The target, a bacterial DUF3806 domain-containing protein: MEQRVEAPNDEDLARIERQREWVRGHFEPASQPLYEEYDQKLRLLDAILQNGWIEPSETWKLQSLGITLGDAFVQRCGFEWVSVEDEYGRDPALRLPGTTIILYPLTMISKRVERGESVDVYSLIDGVAQKADELRASLQQPT

The starting antibody Fv: VH: QVQLQESGPGLVKPSQTLSLTCSFSGFSLSSSVGGVGWIRQPSGKGLEWLAYIFADGNANYNPSLKSRLTISKDTSKNQVSLKITSVTAADTAVYFCARKGQHGLDYWGQGTLVTVSS VL: DIQMTQSTSSLSASVGDRVTITCRASQRGFIFLAWYQQKPGKAVKLLIYYTSKLLSGVPSRFSGSGSGTDYTLTISSLQQEDFATYFCQQSYSKQWTFGQGTKLEIK

Predicted starting complex, target first:
Amino acid sequence: MEQRVEAPNDEDLARIERQREWVRGHFEPASQPLYEEYDQKLRLLDAILQNGWIEPSETWKLQSLGITLGDAFVQRCGFEWVSVEDEYGRDPALRLPGTTIILYPLTMISKRVERGESVDVYSLIDGVAQKADELRASLQQPT
Amino acid sequence: QVQLQESGPGLVKPSQTLSLTCSFSGFSLSSSVGGVGWIRQPSGKGLEWLAYIFADGNANYNPSLKSRLTISKDTSKNQVSLKITSVTAADTAVYFCARKGQHGLDYWGQGTLVTVSS
Amino acid sequence: DIQMTQSTSSLSASVGDRVTITCRASQRGFIFLAWYQQKPGKAVKLLIYYTSKLLSGVPSRFSGSGSGTDYTLTISSLQQEDFATYFCQQSYSKQWTFGQGTKLEIK
Repeated sequence: MEQRVEAPNDEDLARIERQREWVRGHFEPASQPLYEEYDQKLRLLDAILQNGWIEPSETWKLQSLGITLGDAFVQRCGFEWVSVEDEYGRDPALRLPGTTIILYPLTMISKRVERGESVDVYSLIDGVAQKADELRASLQQPT
Repeated sequence: QVQLQESGPGLVKPSQTLSLTCSFSGFSLSSSVGGVGWIRQPSGKGLEWLAYIFADGNANYNPSLKSRLTISKDTSKNQVSLKITSVTAADTAVYFCARKGQHGLDYWGQGTLVTVSS
Repeated sequence: DIQMTQSTSSLSASVGDRVTITCRASQRGFIFLAWYQQKPGKAVKLLIYYTSKLLSGVPSRFSGSGSGTDYTLTISSLQQEDFATYFCQQSYSKQWTFGQGTKLEIK
């Protein structure tokens, strides 16, 4: 079954914002604007993960970390949020504008945690960003 | 019931390697969110976190001490070990092991005193 | 590197008193603060996590709060068994740090 990739609708945007709010709430109230800073997103994600306070079965919370990781990808690599619908459902994802490259940040953290792996978000985002840059350059080369 | 117990040499001479063992029962290192860590307390001073190890063998170290520390596990024996190389008098402390649970260091051993003296 | 400061090293109070122990962070913005109780001859106990969440089995007279860089542990009605040293601890950075402790002495 073919994927359908489109701009987020109002329900998609509301889902994303609810999950952002949950992550952002790990800053004390006066400091919640720090969420907007790239390095502070990564620092917050790292702190949540290093503390191990999320059970592997808590899928919504793990996906919320994926939303924040996705926001960091938007800032670092210029991805844009999209919605991907297929036979398994409809989920937020990231597209690199002007390409067919799709990134699925909601599962990047959850899959590793479900497998019993520790997660280093700095290494994760660096590695994926490098791969995305390589693929972007490859797709844009004239032949 | 969760229990942890430290064992160590008691007395270590300067420049030697300090070896500590944490033996635990009532849980196993089979959880992806769990771990066992080491904390020390010099006499009359605060607590200093040293390291912890996850079930998958990945470890986090106190960056200020990282070059001198090695943490390891033996899952079949329910043991976690810590080595500290090139010890000095500054390493004299009570050494605790503790379980890193879902909400923090929720179970601690009683501690073992290690004195570094010639 | 986040330093945690407990400026009061020792505190005396009577049974029934409301007691507040404070802890100050060198950086603001995080909720990843825990409180621990250390009694002579007993294992250290975790009381509070996430600044204000009470661990299951800890008496409800214990509470925690935080604003800016200042965090507090409050005992609403001090009991004789609450004689102990109390440590705050941050886990926001990879270098976890503890305060130096506040020894609570009961008159």

The site centres on the target's helical stretch from Gln40 to Asn51 and the following loop, which carries Trp53. His26 and Glu28 form one flank and Ser118 another. At the start, VL Phe32 and Tyr92 cover the helix's Leu44 and Ala47, while VH Lys100 and VL Ser91 hydrogen-bond to its end. Numbering is sequential along each chain. All structures and binding effects here are computed, not measured, and may be mistaken.

Each design is compared with the template, meaning the best sequence so far.

### Design 1: VL position 31

VL isoleucine 31 to histidine ranks better and becomes the template. Both side chains lie against target His26 and Glu28, and VL Tyr50 now reaches His26 as well. Since those partners are polar, an imidazole probably suits them better than a branched hydrocarbon.

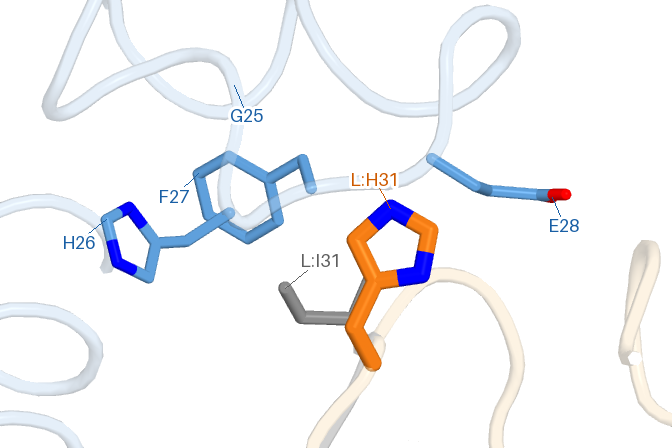
VL isoleucine 31 (gray) to histidine (orange), with target His26, Phe27 and Glu28 in blue. These views use one predicted model apiece and draw its polar contacts as dashes; the discussion ignores those that don't recur across predictions.

### Design 2: VH position 54

VH phenylalanine 54 to tryptophan leaves predicted affinity about the same, so the template stays. Phenylalanine only grazes target Gln50, whereas the larger indole rests on Gln50 and Ser118. The added contact brings no clear gain here.

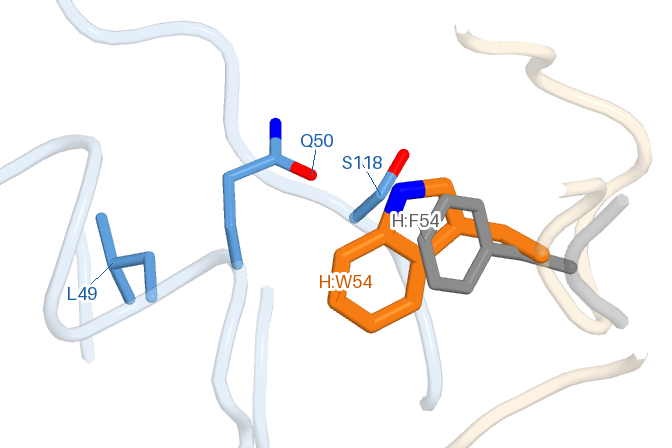
VH phenylalanine 54 to tryptophan, beside target Leu49, Gln50 and Ser118.

### Design 3: VH position 102

VH glutamine 102 to arginine is predicted to bind better and is carried forward. Glutamine hydrogen-bonds to the backbone of target Trp53. Arginine instead bonds to the backbone of Gly52 and Ile54, still touching Trp53 and Glu55, and VL Tyr50 gains a hydrogen bond to target His26. The guanidinium's multiple donors likely suit this loop's carbonyls, and nearby Glu55 may favor its charge.

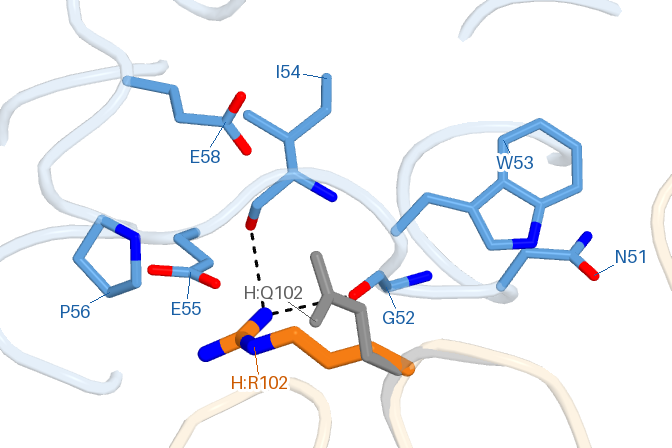
VH glutamine 102 to arginine, along target Gly52 to Pro56.

### Design 4: VL positions 31 and 32

VL histidine 31 to isoleucine with VL phenylalanine 32 to leucine ranks far worse and is dropped. No reliable binding pose emerges, so only the old contacts can be read. In the template, VL His31 meets target His26, Phe27 and Glu28, while VL Phe32 covers the hydrophobic Leu44, Ala47 and Ile48. Leucine may cover that patch poorly, but this design alone cannot separate the substitutions.

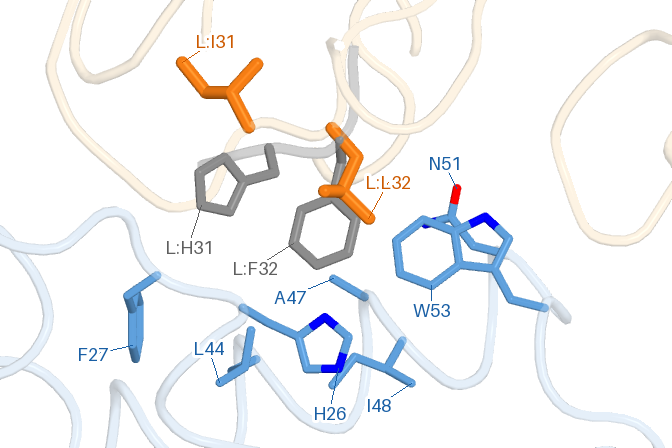
VL histidine 31 to isoleucine and phenylalanine 32 to leucine, laid onto the template's pose near target His26, Leu44, Ala47 and Ile48.

### Design 5: VL position 31

VL histidine 31 to arginine ranks level with the template, and histidine stays. Arginine keeps contact with target His26 but loses Phe27 and Glu28, including a hydrogen bond to the Glu28 backbone. That particular bond therefore seems dispensable.

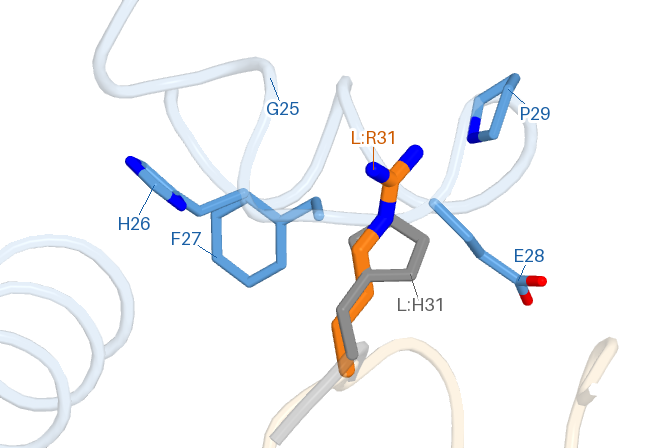
VL histidine 31 to arginine, with target Gly25 to Pro29.

### Design 6: VL position 31

With VL histidine 31 to isoleucine alone, predicted affinity is lower, so the template is unchanged. Isoleucine touches target His26 and Glu28 but lacks the backbone hydrogen bond. Arginine lacks it too without penalty, making polarity the likelier explanation. The drop is smaller than in design 4, which suggests that losing VL Phe32 does additional harm there.

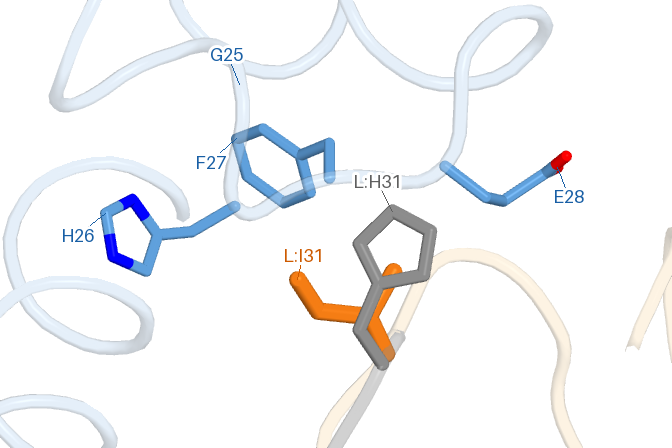
VL histidine 31 to isoleucine, with target His26, Phe27 and Glu28.

### Design 7: VH position 33

VH valine 33 to glutamine makes little difference to the ranking and is not kept. Valine just brushes target Gly52, and glutamine finds no lasting partner. Elsewhere, VH Asp56 gains contact with target Ser118, while VH Arg102 loses contact with target Trp53.

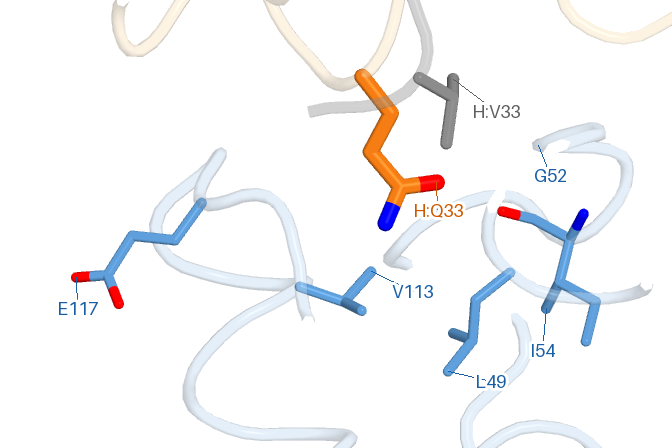
VH valine 33 to glutamine, with target Leu49, Gly52, Ile54 and Glu117.

### Design 8: VH position 33

VH valine 33 to serine is predicted to bind about as well, and valine stays. Serine skims target Gly52 as valine does, and VH Arg102 again loses its contact with target Trp53. With such different side chains tolerated, position 33 appears peripheral.

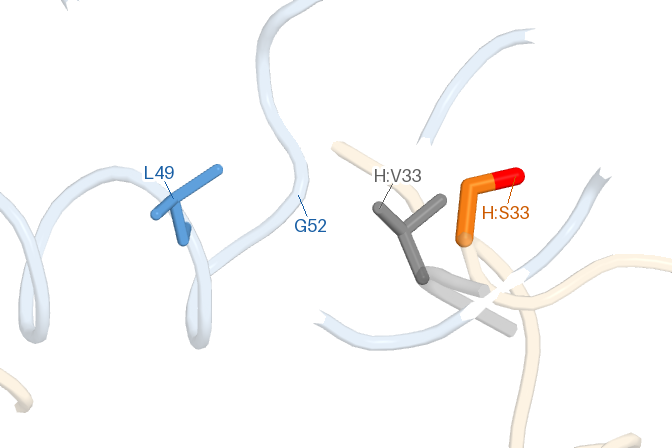
VH valine 33 to serine, near target Leu49 and Gly52.

### Design 9: VL position 91

VL serine 91 to leucine is predicted to bind worse and is set aside. Serine hydrogen-bonds to target Asn51 through both its backbone and its hydroxyl, while leucine keeps only the backbone bond. New hydrogen bonds elsewhere, including VH Lys100 to target Asn51 and VL Tyr92 to target Gln40, do not compensate. The lost hydroxyl, the added bulk or both probably account for the drop.

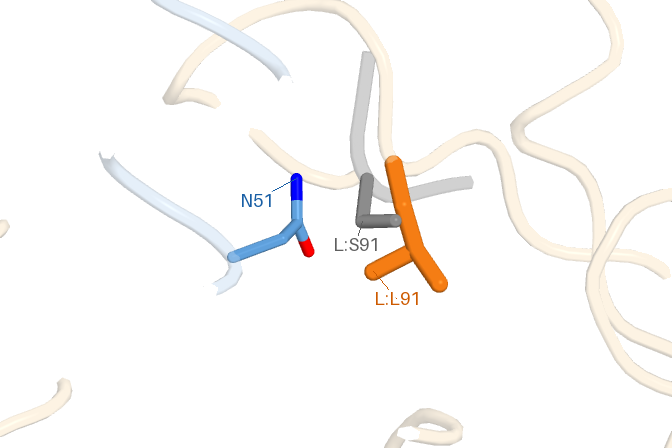
VL serine 91 to leucine, next to target Asn51.

### Design 10: VL position 29

VL glycine 29 to lysine ranks about the same and is not adopted. Glycine's backbone hydrogen bond to target Glu28 gives way to lysine contact with Leu34. Nearby, VL His31 and Tyr92 gain hydrogen bonds to the target, while VL Gln27 and Tyr50 lose theirs. These changes may roughly cancel.

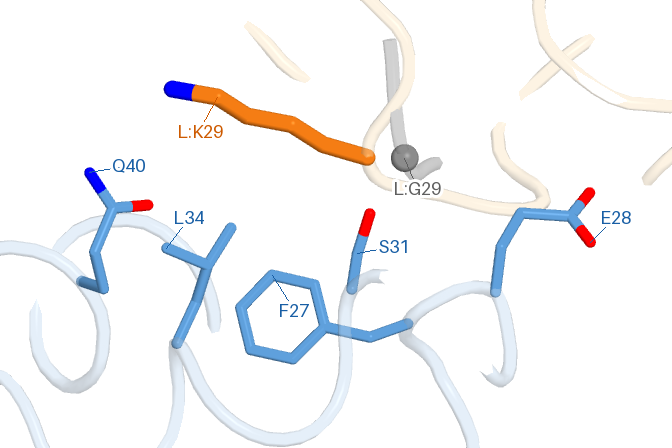
VL glycine 29 to lysine, with target Phe27, Glu28, Ser31 and Leu34.

### Design 11: VH position 100

For VH lysine 100 to glutamate, predicted affinity is far lower, and lysine stays. Lysine donates hydrogen bonds to the backbone of target Gln50 and Asn51, whereas the variant cannot be placed on the target with confidence. Carbonyls at a helix's C-terminal end favor a positive donor, so a carboxylate would probably both lose the bonds and be repelled.

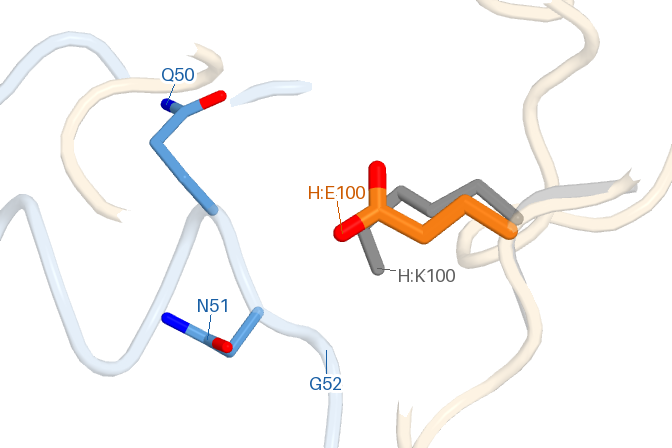
VH lysine 100 to glutamate, laid onto the template's pose beside target Gln50, Asn51 and Gly52.

### Design 12: VL position 50

VL tyrosine 50 to arginine gives similar predicted affinity, so tyrosine remains. Both hydrogen-bond to target His26, but tyrosine leans on His26 and arginine on Trp53. Either large side chain with a polar tip seems adequate.

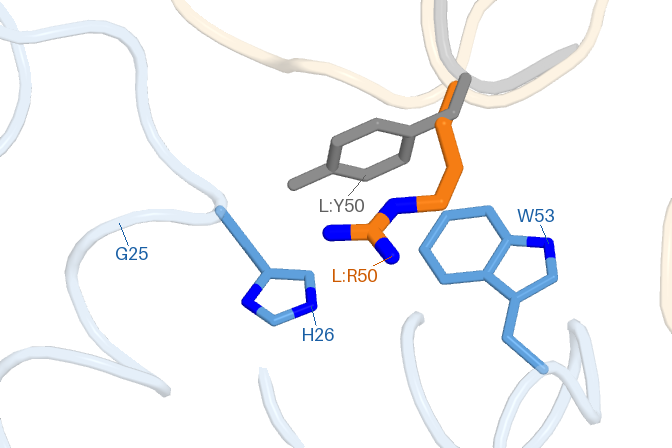
VL tyrosine 50 to arginine, with target Gly25, His26 and Trp53.

### Design 13: VH position 54 and VL position 29

VH phenylalanine 54 to tryptophan with VL glycine 29 to isoleucine ranks better, and both enter the template. Tryptophan again rests on target Gln50 and Ser118. Isoleucine gives up glycine's bond to target Glu28 and makes no stable target contact, but neighboring VL Phe30 now settles against target Phe27, Glu28 and Ser31. Meanwhile, VL His31 and Tyr50 lose interactions with target His26, as does VH Arg102 with Trp53.

Replacing a flexible glycine may reshape the loop to present VL Phe30. However, isoleucine is never tested alone, and tryptophan's neutral result comes from an earlier template, so neither can take sole credit.

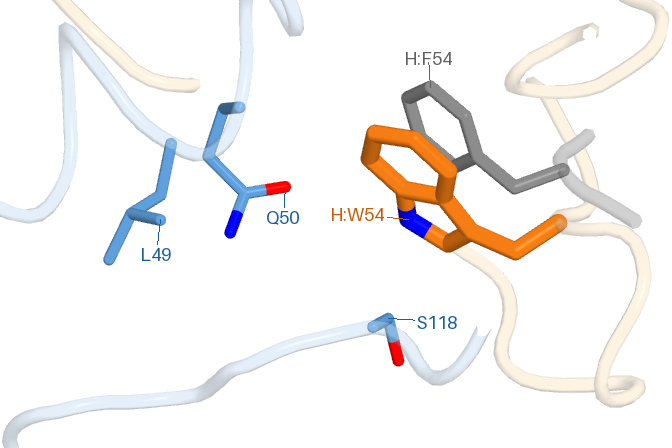
VH phenylalanine 54 to tryptophan, with target Leu49, Gln50 and Ser118.

### Design 14: VL position 94

VL lysine 94 to arginine leaves the ranking essentially unchanged and is not kept. Lysine already forms a salt bridge with target Asp46. Arginine keeps it, adds another to Asp120 and touches Gln50. The cost of desolvating those charges may offset the extra pairing.

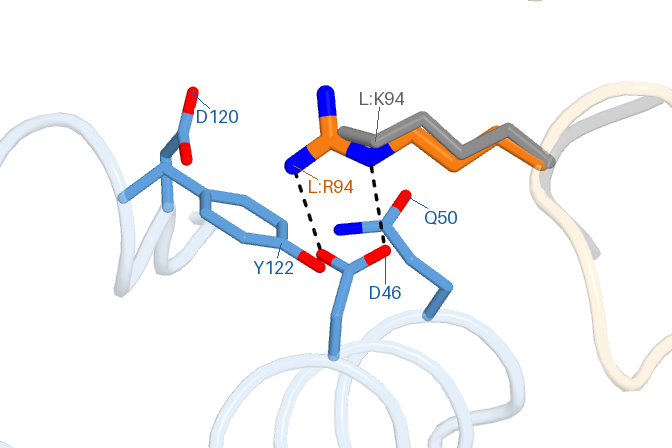
VL lysine 94 to arginine, with target Asp46, Gln50 and Asp120.

### The resulting Fv

Design 13 is the overall best and is predicted to bind far better than the start. It carries VH Trp54 and Arg102 with VL Ile29 and His31.

Its sequence: VH: QVQLQESGPGLVKPSQTLSLTCSFSGFSLSSSVGGVGWIRQPSGKGLEWLAYIWADGNANYNPSLKSRLTISKDTSKNQVSLKITSVTAADTAVYFCARKGRHGLDYWGQGTLVTVSS VL: DIQMTQSTSSLSASVGDRVTITCRASQRIFHFLAWYQQKPGKAVKLLIYYTSKLLSGVPSRFSGSGSGTDYTLTISSLQQEDFATYFCQQSYSKQWTFGQGTKLEIK

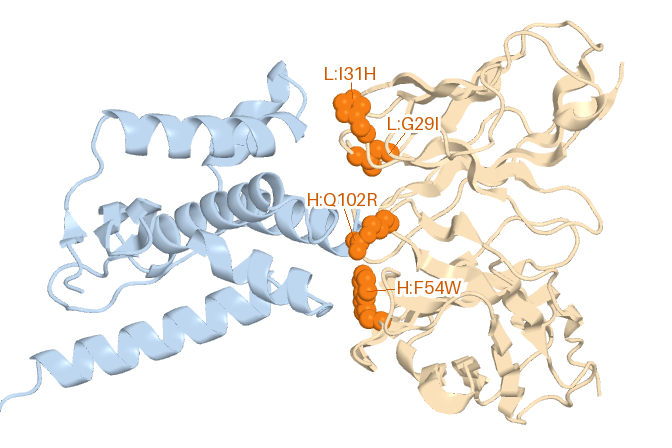
The whole complex, with the target pale blue, the Fv pale orange and side chains that differ from the start as orange spheres.

The predictions favor positive hydrogen-bond donors at VH 100 and 102, facing the target backbone from Gln50 to Ile54. They also favor an aromatic ring at VL 32 over target Leu44, Ala47 and Ile48, a small polar residue at VL 91 for Asn51, and a polar one at VL 31 near His26 and Glu28. VH Trp54 and VL Ile29 are favored as a pair. VH 33, VL 50 and VL 94 tolerate the alternatives tried.

On these predictions, avoid an acid at VH 100, branched hydrophobic side chains at VL 31 or 91, and probably leucine in place of the ring at VL 32.